Substitutions in a nanobody against a YgiT-type zinc finger protein

The target is a bacterial YgiT-type zinc finger domain-containing protein.

Target sequence: MKCFLCKGDMINKNTNYFLDLDGSIIIIKNVPSLVCDQCGEVFYENEVMKRIEKIIDLFKNALTEIAIVNYDNKVA

Starting nanobody, numbered sequentially along the chain: QLQLVESGGGLVQAGGSMRLSCAASGSYDIYNMGWHRQAPGKQRELVAAIQGKYTRYDDSVKGRFTISRDNTKNTVYLQMNSLKVEDTAVYYCARYNPSTGRASYWGQGTQVTVSS

All structures and binding effects described here are computed, not measured.

1. Is Q51E+S99P predicted to improve or worsen binding to the target? Neither; it looks neutral. In the binder's CDR2, E51 still touches target L19 but lacks the glutamine's hydrogen bonds to target Y17 and the F18 backbone. In CDR3, P99 trades a hydrogen bond to the target's N16 backbone for packing against V42. Gains may offset losses, and the starting nanobody remains the template, the best design so far.

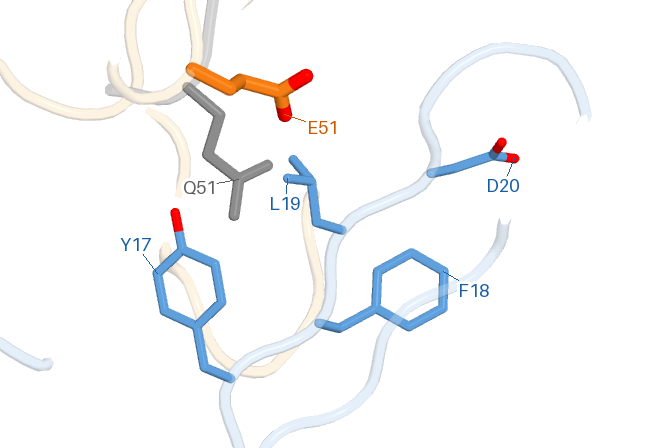
Q51E beside target Y17, F18, L19 and D20, with the old side chain gray, the new one orange and the target's residues blue. The close-ups each come from a single predicted structure, whose polar contacts are dashed; the text follows the consensus of the predictions, so the two can differ.

2. Is predicted binding preserved in the Q51I+Y54K candidate? No, it is reduced. The template's Y54 lies against target L19, L21 and I56 and hydrogen-bonds to D57. Lysine lacks that broad ring, and isoleucine cannot make the side-chain hydrogen bonds of binder Q51. Either loss could matter, but the candidate cannot be placed reliably on the target.

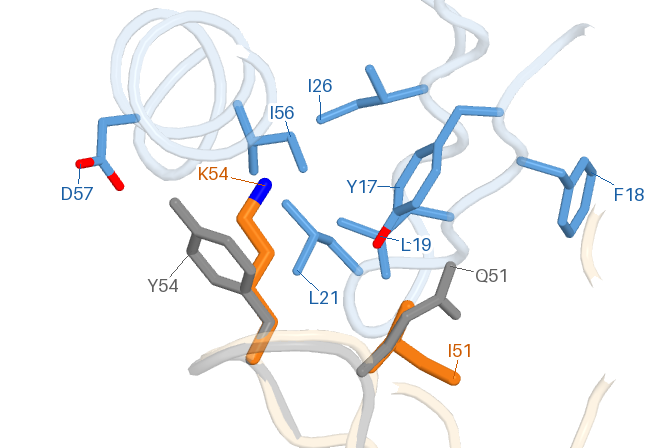
Q51I+Y54K laid onto the template's pose, near target Y17, F18, L19, L21, I56 and D57.

3. After G101N, is the nanobody expected to bind more or less tightly? More tightly, it seems. The CDR3 glycine only grazes target F18, whereas asparagine packs against it. A side chain here probably covers aromatic surface that glycine cannot reach. G101N is carried forward into the template.

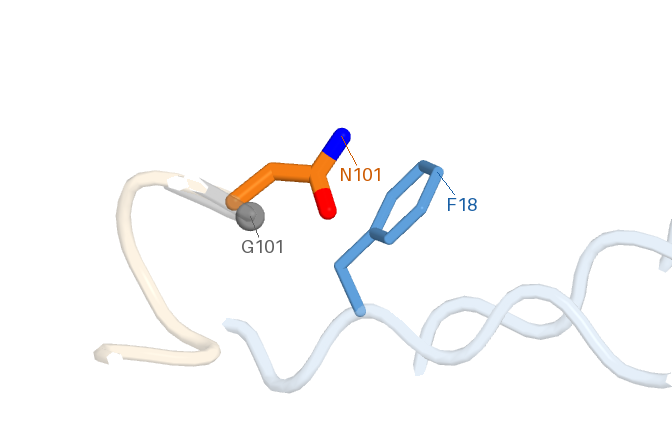
G101N beside target F18.

4. Does N32W strengthen or weaken modelled binding? It weakens it greatly. In CDR1, the template's N32 hydrogen-bonds to target Y17. No dependable pose emerges with tryptophan, so crowding by its large double ring is only a plausible explanation.

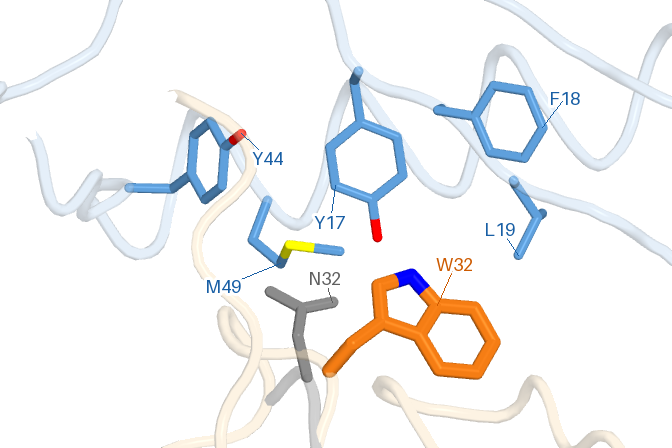
N32W laid onto the template's pose, among target Y17, F18, L19, Y44 and M49.

5. Does predicted binding hold up with Q51E+Y96L? No, it falls sharply. Binder Q51 hydrogen-bonds to target Y17 and the F18 backbone, while binder Y96 hardly reaches F18. The tyrosine might instead support the shape of CDR3, but the new binding position is uncertain and this candidate cannot separate the two substitutions.

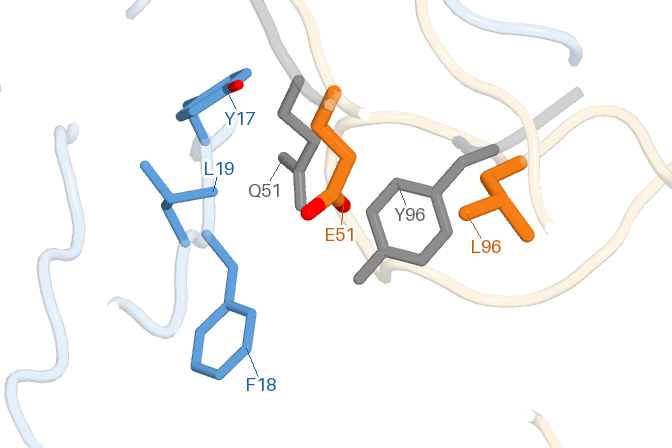
Q51E+Y96L with target Y17, F18 and L19.

6. With Q51E alone, is computed binding tighter or looser? Looser, it seems. Binder E51 keeps the packing against target L19 but loses the hydrogen bonds to Y17 and F18, probably because a carboxylate cannot donate hydrogen bonds as an amide does. This suggests that S99P compensates in the first candidate, although the templates differ.

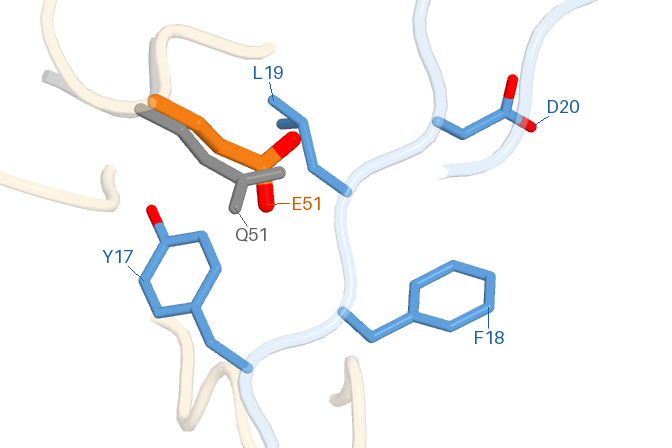
Q51E beside target Y17, F18, L19 and D20.

7. Does G52L improve or worsen predicted binding? It improves it. The CDR2 glycine makes only marginal contact with the target's helix, whereas leucine settles against target M49, I52 and E53 there and Y17 on the nearby strand. Filling this largely nonpolar space seems to outweigh contacts lost at binder Y28 and R95. The template now carries G52L+G101N.

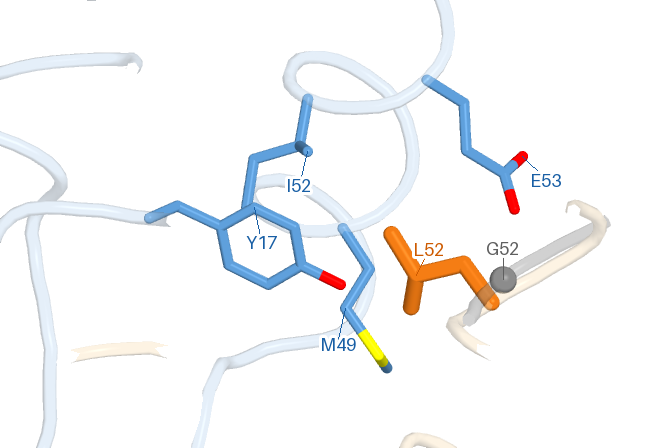
G52L among target Y17, M49, I52 and E53.

8. Is modelled binding maintained in the D29F+K53G candidate? No, it is much reduced. Binder D29 barely reaches target F43, and its replacement packs against target M49. However, glycine gives up binder K53's salt bridge to target D57 and its contacts with target E53, and binder Q51 and Y54 each lose a hydrogen bond. A loosened CDR2 is plausible, though neither substitution is tested alone.

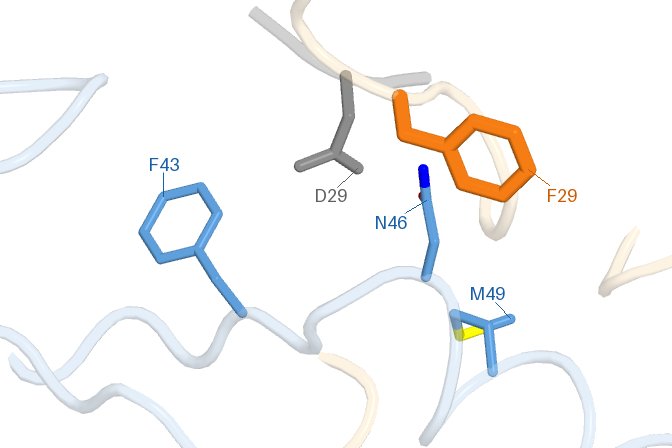
D29F near target F43, N46 and M49.

9. After Q51D+N101G, is predicted affinity higher or lower? Lower, it appears. Binder D51 hydrogen-bonds to target Y17 and touches Y17 and L19, but misses the F18 backbone that glutamine reaches. Returning binder position 101 to glycine also removes packing against target F18. That undoes an earlier gain, so aspartate's own effect is unclear.

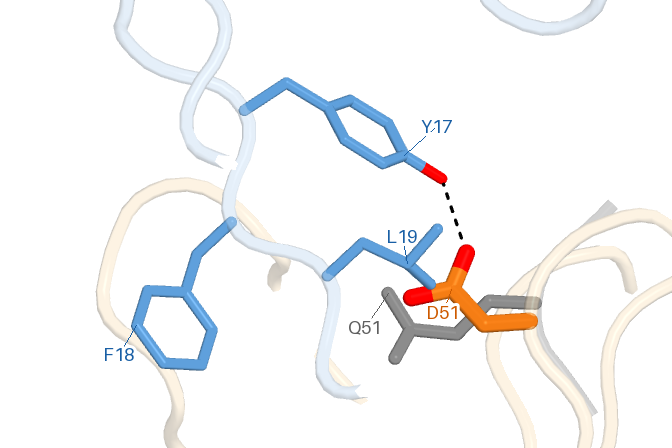
Q51D beside target Y17, F18 and L19.

10. Is Y28F+N32H expected to help or hinder binding? It is expected to help. In CDR1, F28 retains the packing against target F4 and L5 without the tyrosine's hydrogen bond to the F4 backbone. Binder H32 preserves the hydrogen bond to target Y17 and adds packing against Y17 and Y44. A compact polar ring may suit these tyrosines, but the credit belongs to the pair, and both join the template.

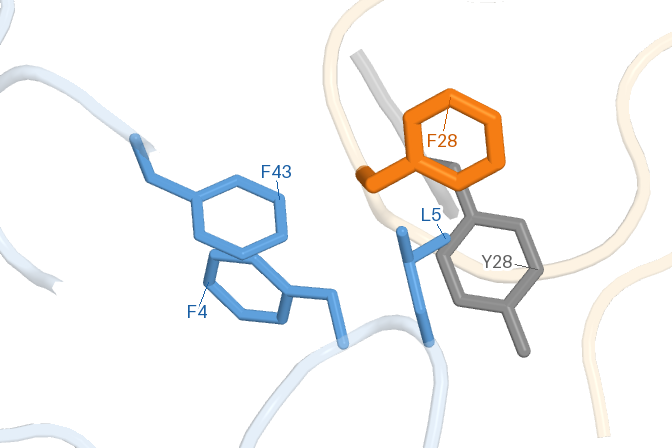
Y28F beside target F4, L5 and F43.

11. Is predicted binding preserved with S104L? Yes, essentially. The CDR3 serine's hydrogen bond to target E41 disappears, and leucine only skims target C39 and E41. Binder Y105 gains packing against target L5 and E41, which may compensate. The template keeps S104.

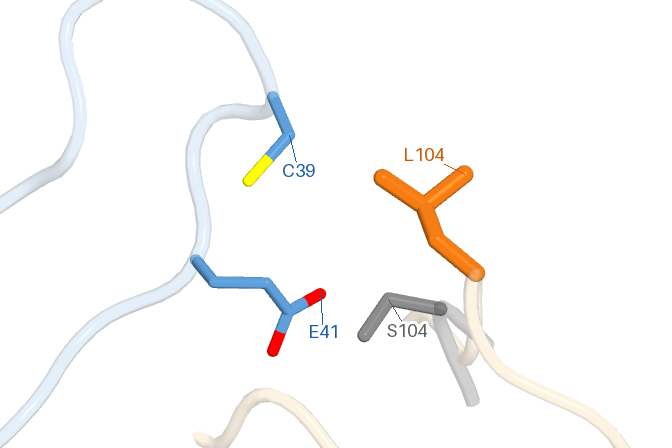
S104L near target C39 and E41.

12. After L52F, does the modelled nanobody bind more or less tightly? Less tightly, it seems. Phenylalanine keeps leucine's target partners and adds Y17 and I56, but binder K53 loses its contacts with target E53, and binder Y54 leaves target L19. The larger ring may displace its CDR2 neighbors, so touching more residues need not mean fitting better.

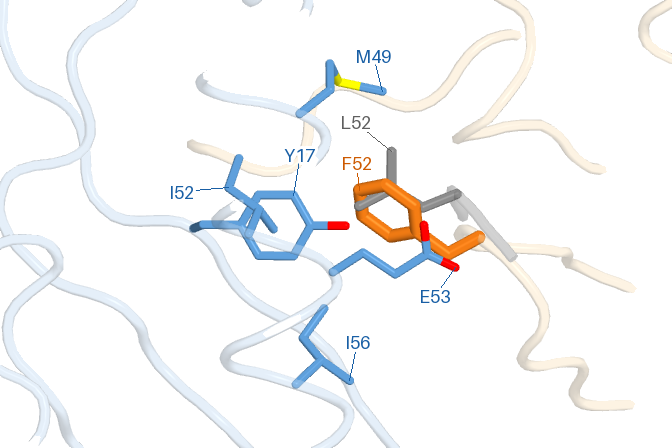
L52F among target Y17, M49, I52, E53 and I56.

13. Does R56Y+P98V improve or worsen computed binding? It worsens it considerably. Binder R56 rests against target D20, whereas tyrosine finds no lasting contact. Binder V98 packs against target Y17 and Y44 as proline does, but the main-chain hydrogen bond with target F18 is gone. Proline's rigidity may position CDR3 for that bond, although either substitution could drive the decline.

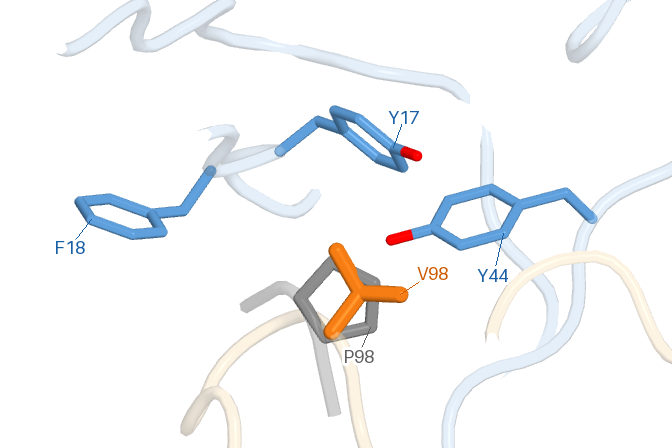
P98V beside target Y17, F18 and Y44.

14. Is predicted affinity retained in the S99I candidate? No, it drops steeply. Serine sits against target T15, while isoleucine contacts target V42, and binder F28, K53 and Y54 lose contacts elsewhere. Proline at this position also touches V42 in the neutral first candidate, so that contact alone does not explain the drop.

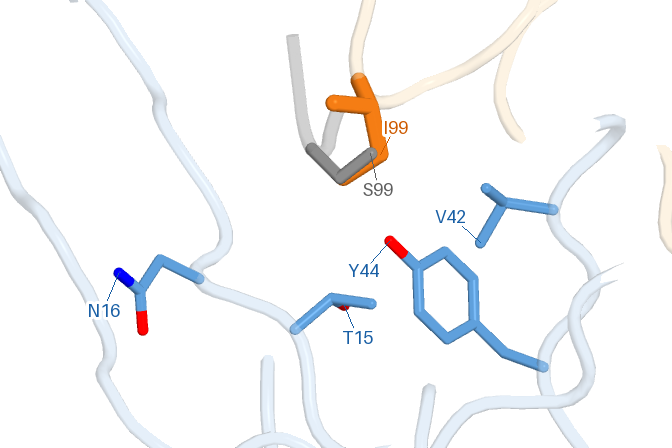
S99I near target T15, N16, V42 and Y44.

15. After L52I, is binding expected to be stronger or weaker? Apparently neither; it looks unchanged. The binder's new isoleucine packs only against target I52, giving up M49 and E53. New salt bridges, from binder K53 to target E53 and binder K62 to target D22, may make up the difference. Leucine stays in the template.

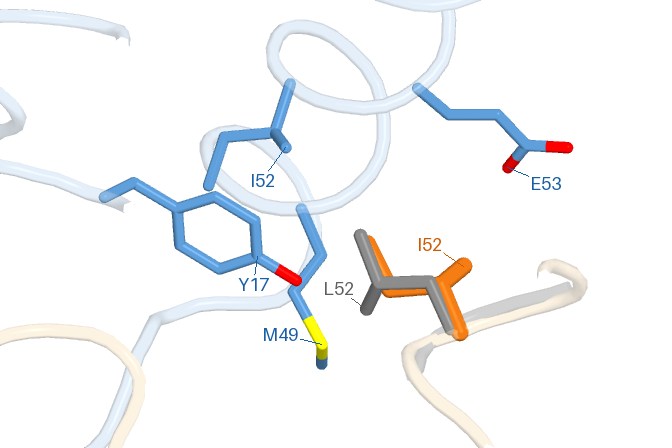
L52I among target Y17, M49, I52 and E53.

16. Does H32W raise or lower predicted affinity? It lowers it greatly. The binder's histidine fits against target Y17 and Y44 and hydrogen-bonds to Y17, while the tryptophan candidate has no trustworthy placement. Together with N32W, this suggests that the site has room for a small ring but not a fused one.

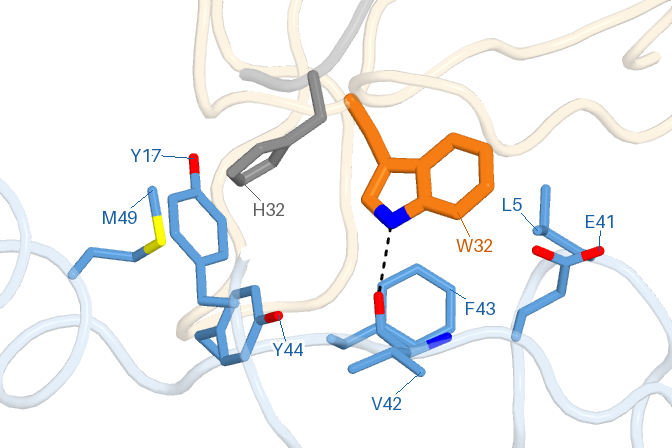
H32W laid onto the template's pose, near target L5, Y17, E41, V42, F43, Y44 and M49.

17. Is computed binding preserved with D29E+Y105N? No, it is reduced. The binder's longer E29 packs against target F43, which aspartate scarcely reaches. Binder position 105 stays peripheral, brushing target E41 as tyrosine and L5 as asparagine. These contacts do not account for the decline.

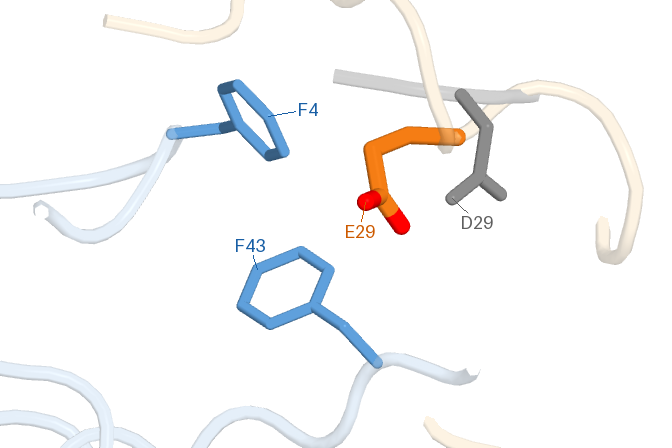
D29E near target F4 and F43.

18. After F28I, is the nanobody predicted to bind more or less tightly? Much less tightly. Phenylalanine covers target F4 and L5, but isoleucine makes no stable contact. Binder Y31 also loses target M49, and binder H32 loses target Y17. An aromatic ring here, whether tyrosine or phenylalanine, probably anchors CDR1 on the target's hydrophobic loop.

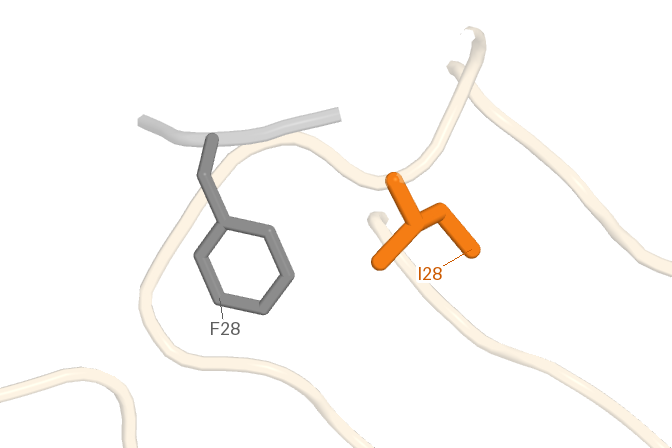
F28I with the template laid onto the candidate's pose and no target residue near enough to draw.

19. Does R95I improve or worsen modelled binding? Neither; it looks neutral. The CDR3 arginine forms a salt bridge with target E41, hydrogen-bonds to the V42 backbone and touches F43. Isoleucine packs against target L5 instead, and binder Y105 joins it there. Nonpolar contact seems able to replace the polar interactions, and the template keeps R95.

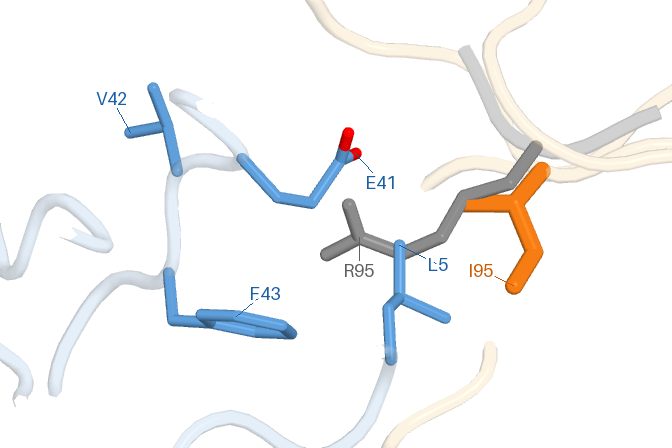
R95I among target L5, E41, V42 and F43.

The best design is candidate 10, which carries Y28F+N32H+G52L+G101N and is predicted to bind far better than the starting nanobody.

Its sequence: QLQLVESGGGLVQAGGSMRLSCAASGSFDIYHMGWHRQAPGKQRELVAAIQLKYTRYDDSVKGRFTISRDNTKNTVYLQMNSLKVEDTAVYYCARYNPSTNRASYWGQGTQVTVSS

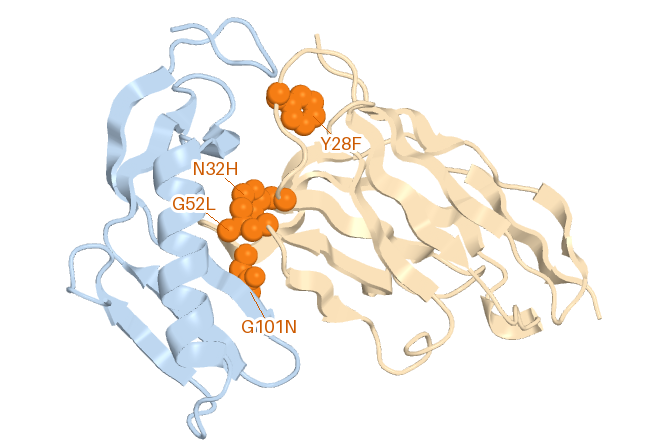
The whole final complex, with the target pale blue, the binder pale orange and the side chains that differ from the start as orange spheres.

The predictions favor a binder that engages the target's Y17–L19 strand with all three CDRs. There, the preferred binder residues are a compact polar ring at 32, an amide at 51, proline at 98 and asparagine rather than glycine at 101, though the gain with H32 and the case for P98 rest on paired substitutions. On the target's F4–L5 loop, they favor an aromatic ring at binder position 28. Against the target's helix, they favor leucine or isoleucine at binder position 52 and, again on paired evidence, keeping binder K53 and Y54 to reach target D57.

Binder positions 95 and 104 each tolerate an aliphatic replacement without predicted gain. The predictions argue against tryptophan at binder position 32, glutamate alone at 51, phenylalanine at 52 and isoleucine at 28 or 99.